The target was a WXG100 family type VII secretion target from Erysipelotrichaceae, possibly a single domain of the protein.

Target sequence: MEGVFITSDMLDTTSGQVTALKTQMETLFEQIKQCIRSMSAFWDSPASKAALNQFETLAPVFPKYIQLVENYCTYLSQTATAYRENETALGAGA

Starting binder sequence: GEDEDEDEDEAEELRSAFIEFFSRLLKRILKIVAKDPELSKEEKKELVRRIAREFFRPVRSNVSDEEFIAELRKAAESAVEEVNRLIDAQ

Here is the predicted structure of the unmutated complex.
């Protein structure tokens, strides 16, 4: 009953929490995109086009950020699998 | 344990990065409002308030973490206050 059980289940839980956070952030990004499209309808001026261009300048940062989060989730899952294999071997011997 | 605490710190880093992205995007857009020569000061302030409200509207329905919601609200309010100061100085 030592602290070994902390490793695999906690890594899986953390991976699930990060995945849920990623989904929330993706949803927010899509709704912010819709917000920007909506303000173009009521702020019809050359300045509103500049605002859309600012979004387009920042938009590529978000997919790169999401890729880093996915890489982290993959790392957590792979690490949890390795810990689980060790836990199974140790638990079976006990 | 420590692995759980360290993993929670990584989730907090991800939230902080998104808050910064949200703040930067909103501030850039609001500053463009402030510079729009077709708007009066009063029209600029009204539009700044409306855009910030529209940016924040999806947060409450899509984010479950109350601290994360509060940080995003603070970022939106800070952006509005900063840009209103720029408009007032015109």
């Amino acid at each position: 009953m030592e602290g070994v059980f902390i490793t695999s289940d906690m890594l899986d839980t953390t991976s699930g929490q990060v995945t849920a956070l990623k989904t929330q952030m993706e949803t927010l990004f899509e709704q912010i995109k819709q917000c920007i499209r909506s303000m173009s309808a009521f702020w019809d001026s050359p300045a509103s086009k500049a605002a859309l261009n600012q979004f387009e300048t920042l938009a590529p940062v978000f997919p790169k950020y999401i890729q880093l989060v996915e890489n982290y989730c993959t790392y957590l899952s792979q690490t949890a699998t390795a810990y689980r294999e060790n836990e199974t071997a140790l638990g079976a011997g006990a | 344990g420590e692995d759980e605490d360290e993993d929670e710190d990584e989730a907090e880093e991800l939230r902080s990065a998104f808050i910064e992205f949200f703040s930067r995007l909103l501030k850039r857009i609001l500053k463009i409002v402030a510079k729009d020569p077709e708007l009066s000061k009063e029209e600029k302030k009204e539009l700044v308030r409306r855009i910030a409200r529209e940016f924040f509207r999806p947060v409450r329905s899509n984010v479950s973490d109350e601290e994360f919601i509060a940080e995003l609200r603070k970022a939106a309010e800070s952006a509005v206050e900063e840009v209103n100061r720029l408009i007032d100085a015109q």

All structures and outcomes here were computed with a structural model, and none was verified by measurement.

With R50L made in the starting design, the binder was predicted to bind the target far worse. R50, in the binder's second helix, had rested against the target's F42, and with leucine the model could not place the binder reliably. Leucine normally suits an aromatic neighbor, so arginine's reach or charge may have mattered. The swap was dropped.

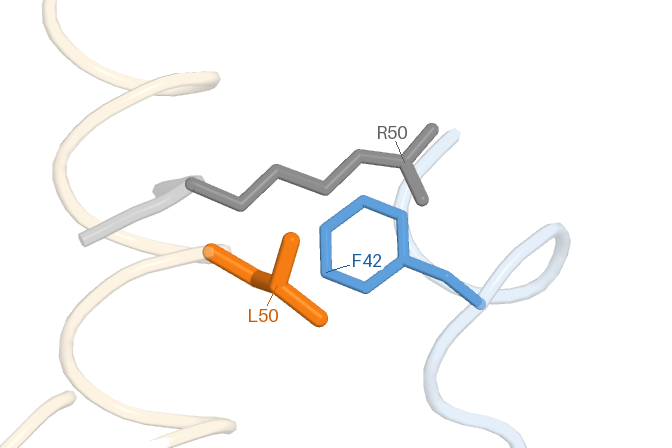
R50L beside the target's F42, with the old side chain gray, the new one orange and target residues blue. In every panel, a dashed line is a polar contact in that particular model; the text follows the consensus of the predictions, so the two can differ.

When V33I was applied to the starting design, predicted binding fell sharply. V33, late in the binder's first helix, had sat against the target's W43. Isoleucine adds just one carbon, yet no dependable complex emerged, which suggested little spare room beside the tryptophan. Valine stayed.

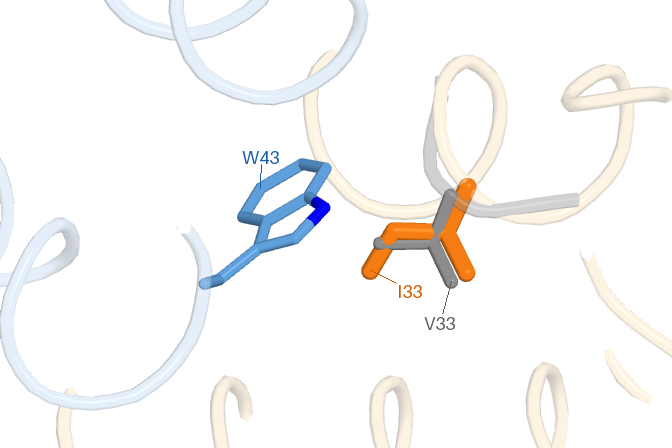
V33I next to the target's W43.

Swapped into the starting design, D36P severely impaired modelled binding. D36, in the loop after the binder's first helix, had hydrogen-bonded to the target's W43 and S45 and touched A47. Proline's side chain cannot make those bonds and also restricts the backbone, and either could explain why the binder's position became uncertain. The swap was discarded.

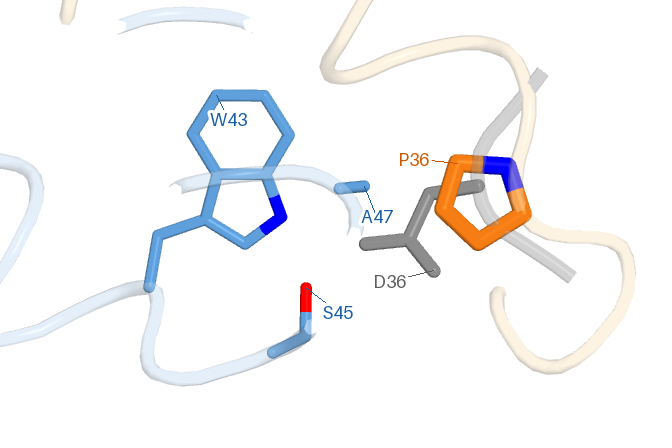
D36P laid onto the earlier design's pose, with the target's W43, S45 and A47.

E4D was evaluated next, and the prediction for binding was neutral. E4, near the start of the binder's first helix, had only grazed the target's M10, and the shorter aspartate made no consistent contact. There was apparently little to lose here, and the starting design remained the best design so far.

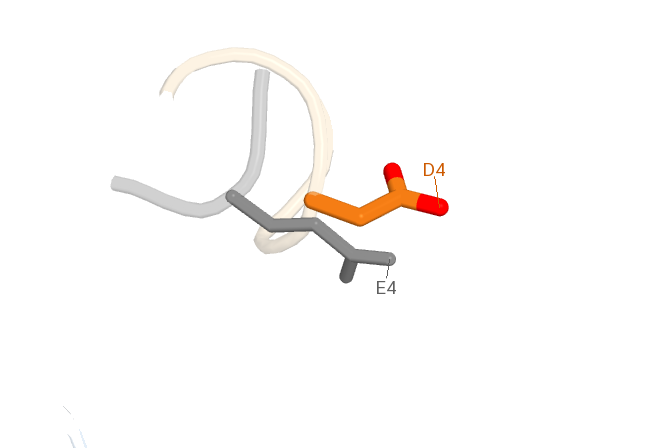
E4D, with the old binder laid onto the new pose and no target residue near enough to draw.

Against the best design so far, I51Q was predicted to lose heavily on binding. I51, in the binder's second helix, had nestled against the target's M39 and W43, and glutamine left the model without a convincing arrangement. A polar amide was probably a poor match for this hydrophobic patch. Isoleucine was retained.

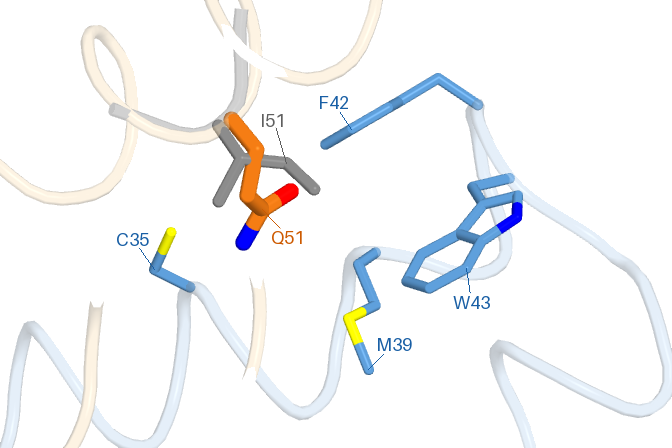
I51Q among the target's C35, M39, F42 and W43.

With E54L made, the binder was expected to bind worse. E54, in the binder's second helix, had touched the target's C35. Leucine kept that contact and added the target's F42, while the binder's P58 lost touch with the target's L28. The extra hydrophobic contact may have come at the cost of the fit further along the helix. The swap was not kept.

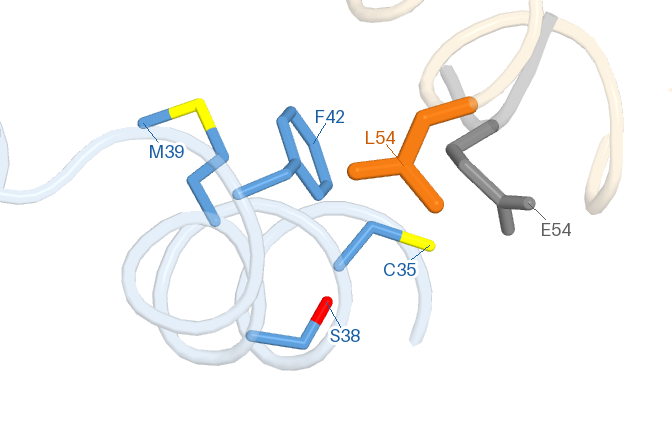
E54L with the target's C35, S38, M39 and F42.

When R50M was applied, computed binding dropped steeply. Methionine is long and flexible, but in place of the arginine that lay on the target's F42 it gave no reliable complex. Together with the leucine result, this pointed to a role for arginine's charged end, which can interact favorably with an aromatic ring. Arginine stayed.

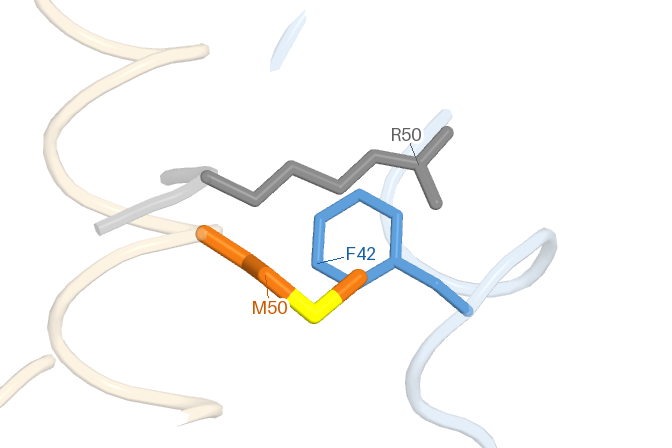
R50M beside the target's F42.

Swapped in together, R50I+V59M+N62A greatly weakened predicted binding. All three lay in the binder's second helix, where R50 had contacted the target's F42, V59 had brushed L28, and N62 had lain against T27 and L28 while hydrogen-bonding to Q31. The model found no trustworthy placement for the variant. Losing arginine might have been enough, given the earlier designs, but the effects could not be separated. None of the swaps was carried forward.

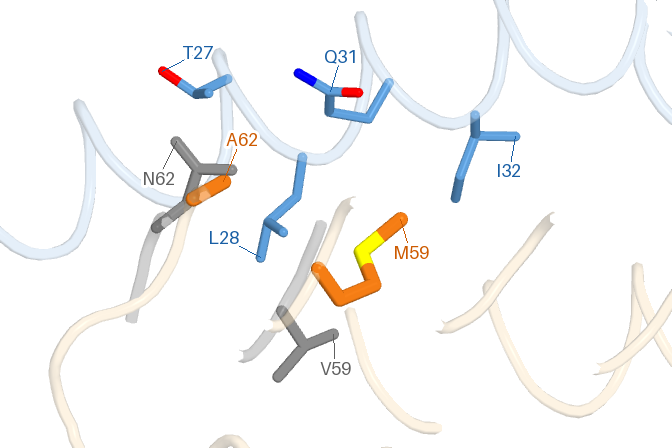
The N62A and V59M swaps with the target's T27, L28, Q31 and I32.

D36H was assessed for its effect on binding, and the prediction was strongly unfavorable. Histidine can form hydrogen bonds, but it is bulkier than aspartate and lacks the negative charge. It probably could not reproduce the loop's bonds to the target's W43 and S45, and the binder had no well-defined position. Aspartate was retained.

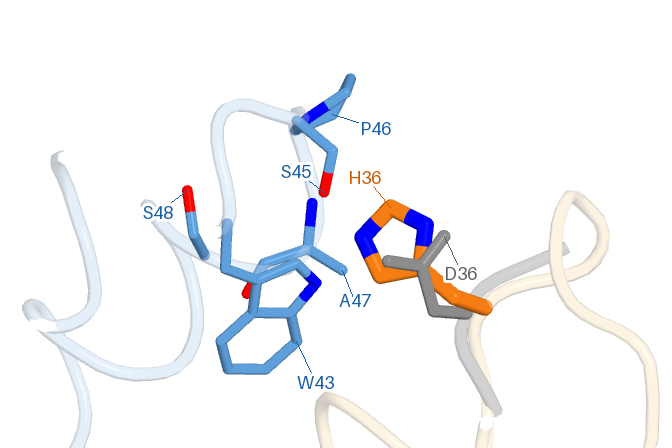
D36H laid onto the earlier design's pose, with the target's W43, S45, P46, A47 and S48.

Against the best design so far, N62V likely won on predicted binding. At the end of the binder's second helix, valine gave up asparagine's hydrogen bond to the target's Q31, kept T27 and L28, and added Q24. The binder's S64 also gained a hydrogen bond to the target's Q24, while the binder's D7 lost its packing against the target's T14. A compact nonpolar side chain seemed to suit the surface around the target's L28 better than an amide. This became the best design so far.

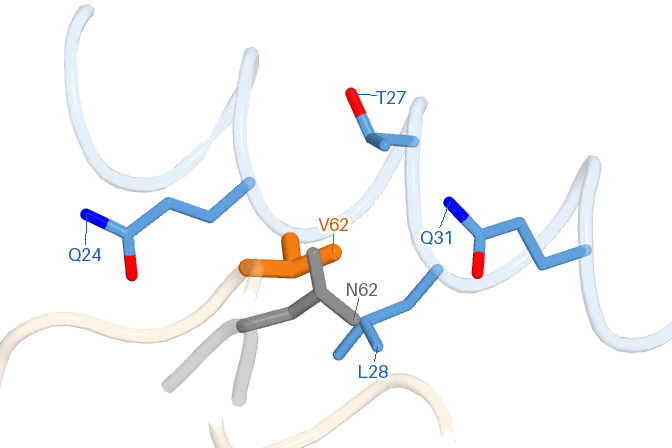
N62V with the target's Q24, T27, L28 and Q31.

With L25I added to the N62V design, the binder was predicted to bind about equally well. In the binder's first helix, leucine had contacted the target's I36 and F55, whereas isoleucine held only F55. The binder's I29 gained the target's A51, and the binder's E54 lost the target's C35. These small shifts appeared to balance out, and leucine stayed.

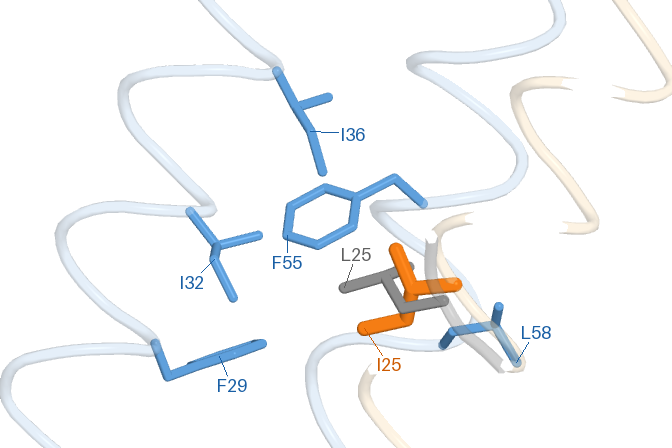
L25I among the target's F29, I32, I36, F55 and L58.

When I32F was applied to the N62V design, predicted binding went up. Late in the binder's first helix, isoleucine had touched the target's W43, A47 and A51. Phenylalanine kept W43 and A51 and traded A47 for A50 and Q54. The small alanines plausibly left room for a broad ring beside the tryptophan. Farther away, the binder's D7 regained the target's T14, and the binder's E10 moved from the target's Y72 to V18, ending up near the like-charged E70. N62V+I32F became the best design so far.

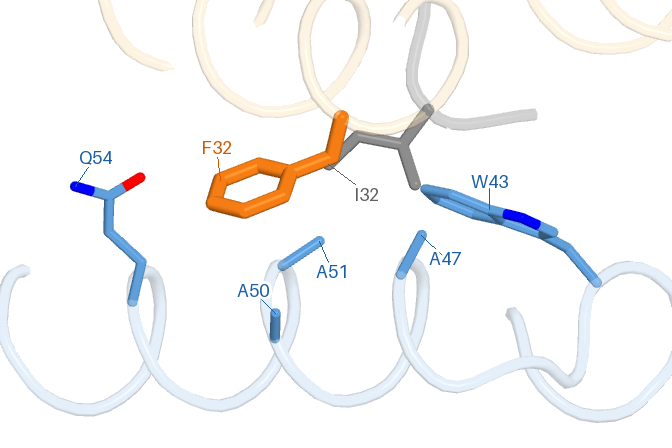
The binder's I32F swap with the target's W43, A47, A50, A51 and Q54.

Swapped into that design, P58I impaired predicted binding. P58, in the binder's second helix, had sat against the target's L28 and Q31. Isoleucine kept Q31 but exchanged L28 for the target's I32 and C35. Elsewhere, the binder's E10 left the target's E70 and hydrogen-bonded to Y72. The contacts did not clearly explain the loss, though proline may have helped shape the helix. The swap was dropped.

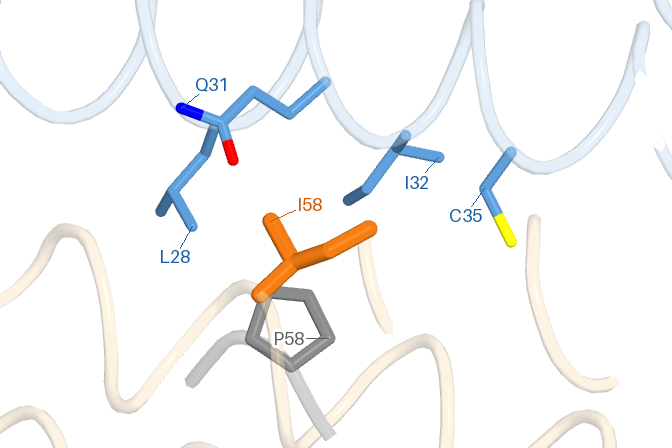
P58I with the target's L28, Q31, I32 and C35.

D36N was evaluated, and the computed effect on binding was strongly unfavorable. Asparagine is nearly the size of aspartate, yet the model could no longer settle on a complex. With proline and histidine faring similarly, the bonds to the target's W43 and S45 seemed to depend on the charged carboxylate itself. Aspartate stayed.

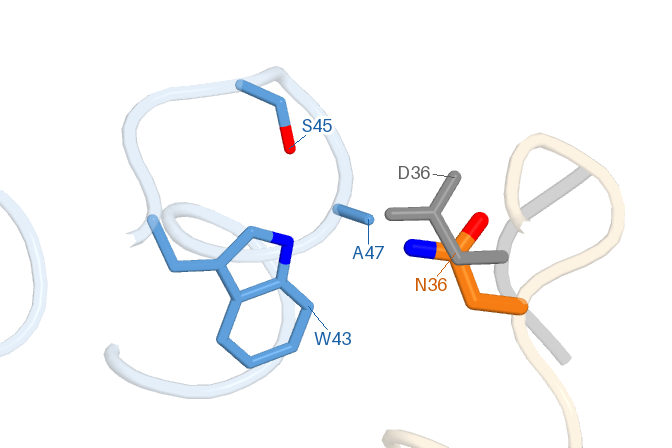
D36N with the target's W43, S45 and A47.

Against the best design so far, E38D likely tied on modelled binding. In the binder's loop, glutamate had skimmed the target's D44, S45 and P46, and aspartate still skimmed S45 and P46. Shortening such a peripheral side chain seemed to matter little, and the swap was not adopted.

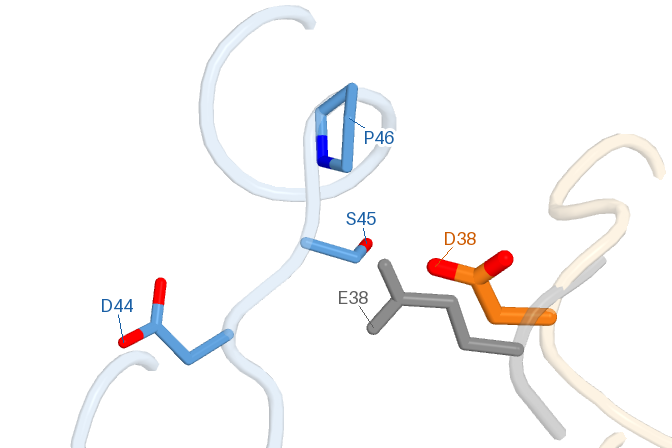
E38D near the target's D44, S45 and P46.

With D7E made, the binder was expected to bind about as well as before. D7, early in the binder's first helix, had contacted the target's T14 and V18 and hydrogen-bonded to the backbone of S15. Glutamate made only glancing contact with these and T13, suggesting that the original interactions contributed little. Aspartate was kept.

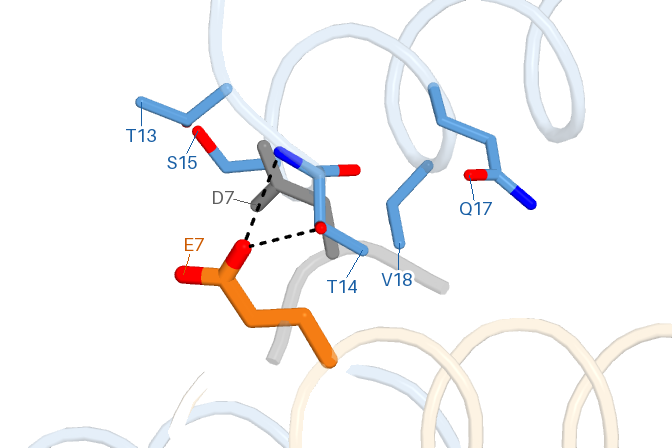
D7E with the target's T13, T14, S15, Q17 and V18.

When R28Q was applied, predicted binding stayed flat. R28, in the binder's first helix, had leaned on the target's Q54, while glutamine only brushed Q54 and L58. Neither the charge nor the closer contact appeared important, and the best design so far was unchanged.

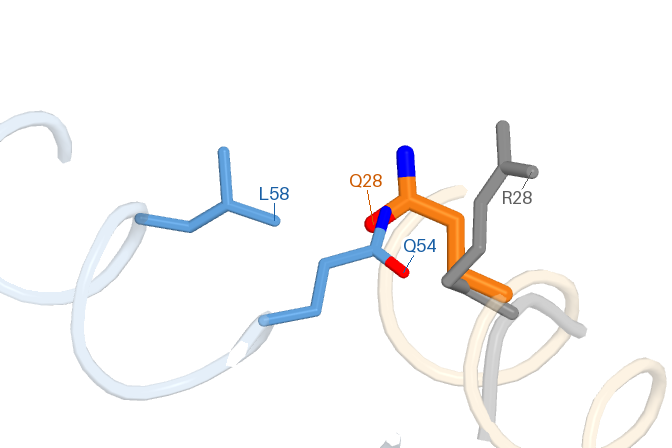
R28Q near the target's Q54 and L58.

Swapped into the best design so far, E10N+F21K+F22I boosted predicted binding. All three lay in the binder's first helix. E10 had touched the target's V18 and C73 close to the like-charged E70, whereas asparagine hydrogen-bonded to Y72 and removed that possible repulsion. F21 had contacted the target's F29 and F62, and lysine lay against V61, F62 and Y65, presumably using its nonpolar stem. I22 kept phenylalanine's contact with the target's I32 and added L28 and F62.

The rest of the helix adjusted too. The binder's L14 exchanged the target's L21 and M25 for Y72 and a backbone hydrogen bond with Y65. The binder's F18 gained the target's Y65, and the binder's E13 lost the target's C73. No swap was tested alone, so the credit belonged to the set, which was kept.

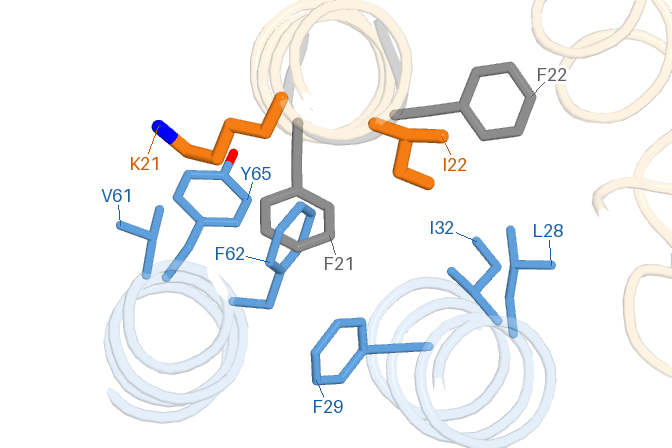
The F21K and F22I swaps with the target's L28, F29, I32, V61, F62 and Y65.

The best design overall carried E10N+F21K+F22I+I32F+N62V. It had a confidently modelled interface and was predicted to bind far better than the starting design.

Final binder sequence: GEDEDEDEDNAEELRSAFIEKISRLLKRILKFVAKDPELSKEEKKELVRRIAREFFRPVRSVVSDEEFIAELRKAAESAVEEVNRLIDAQ

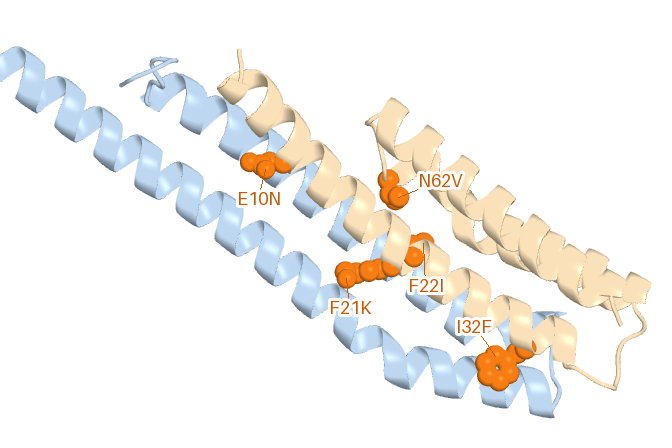
The final complex, with the target pale blue, the binder pale orange and side chains that differ from the start as orange spheres.

The predictions favored a binder that covered the target's hydrophobic helical face and held closely to the region around the target's F42, W43 and S45. There the binder did best with aspartate at 36 for hydrogen bonding, valine at 33, arginine at 50, hydrophobic isoleucine at 51 and aromatic phenylalanine at 32. Along the rest of the face, the binder's L14, F18, I22, L25, I29, F55 and F68 supplied nonpolar contacts, and a small hydrophobic residue at binder position 62 suited the target's T27 and L28. Asparagine at binder position 10, lysine at 21 and isoleucine at 22 were favored as a group.

The predictions argued most strongly against replacing the binder's D36, even with asparagine, making R50 hydrophobic, enlarging V33 or making I51 polar. Leucine at binder position 54 and isoleucine at 58 were also disfavored despite their new contacts. Conservative swaps at binder positions 4, 7, 25, 28 and 38 made little predicted difference.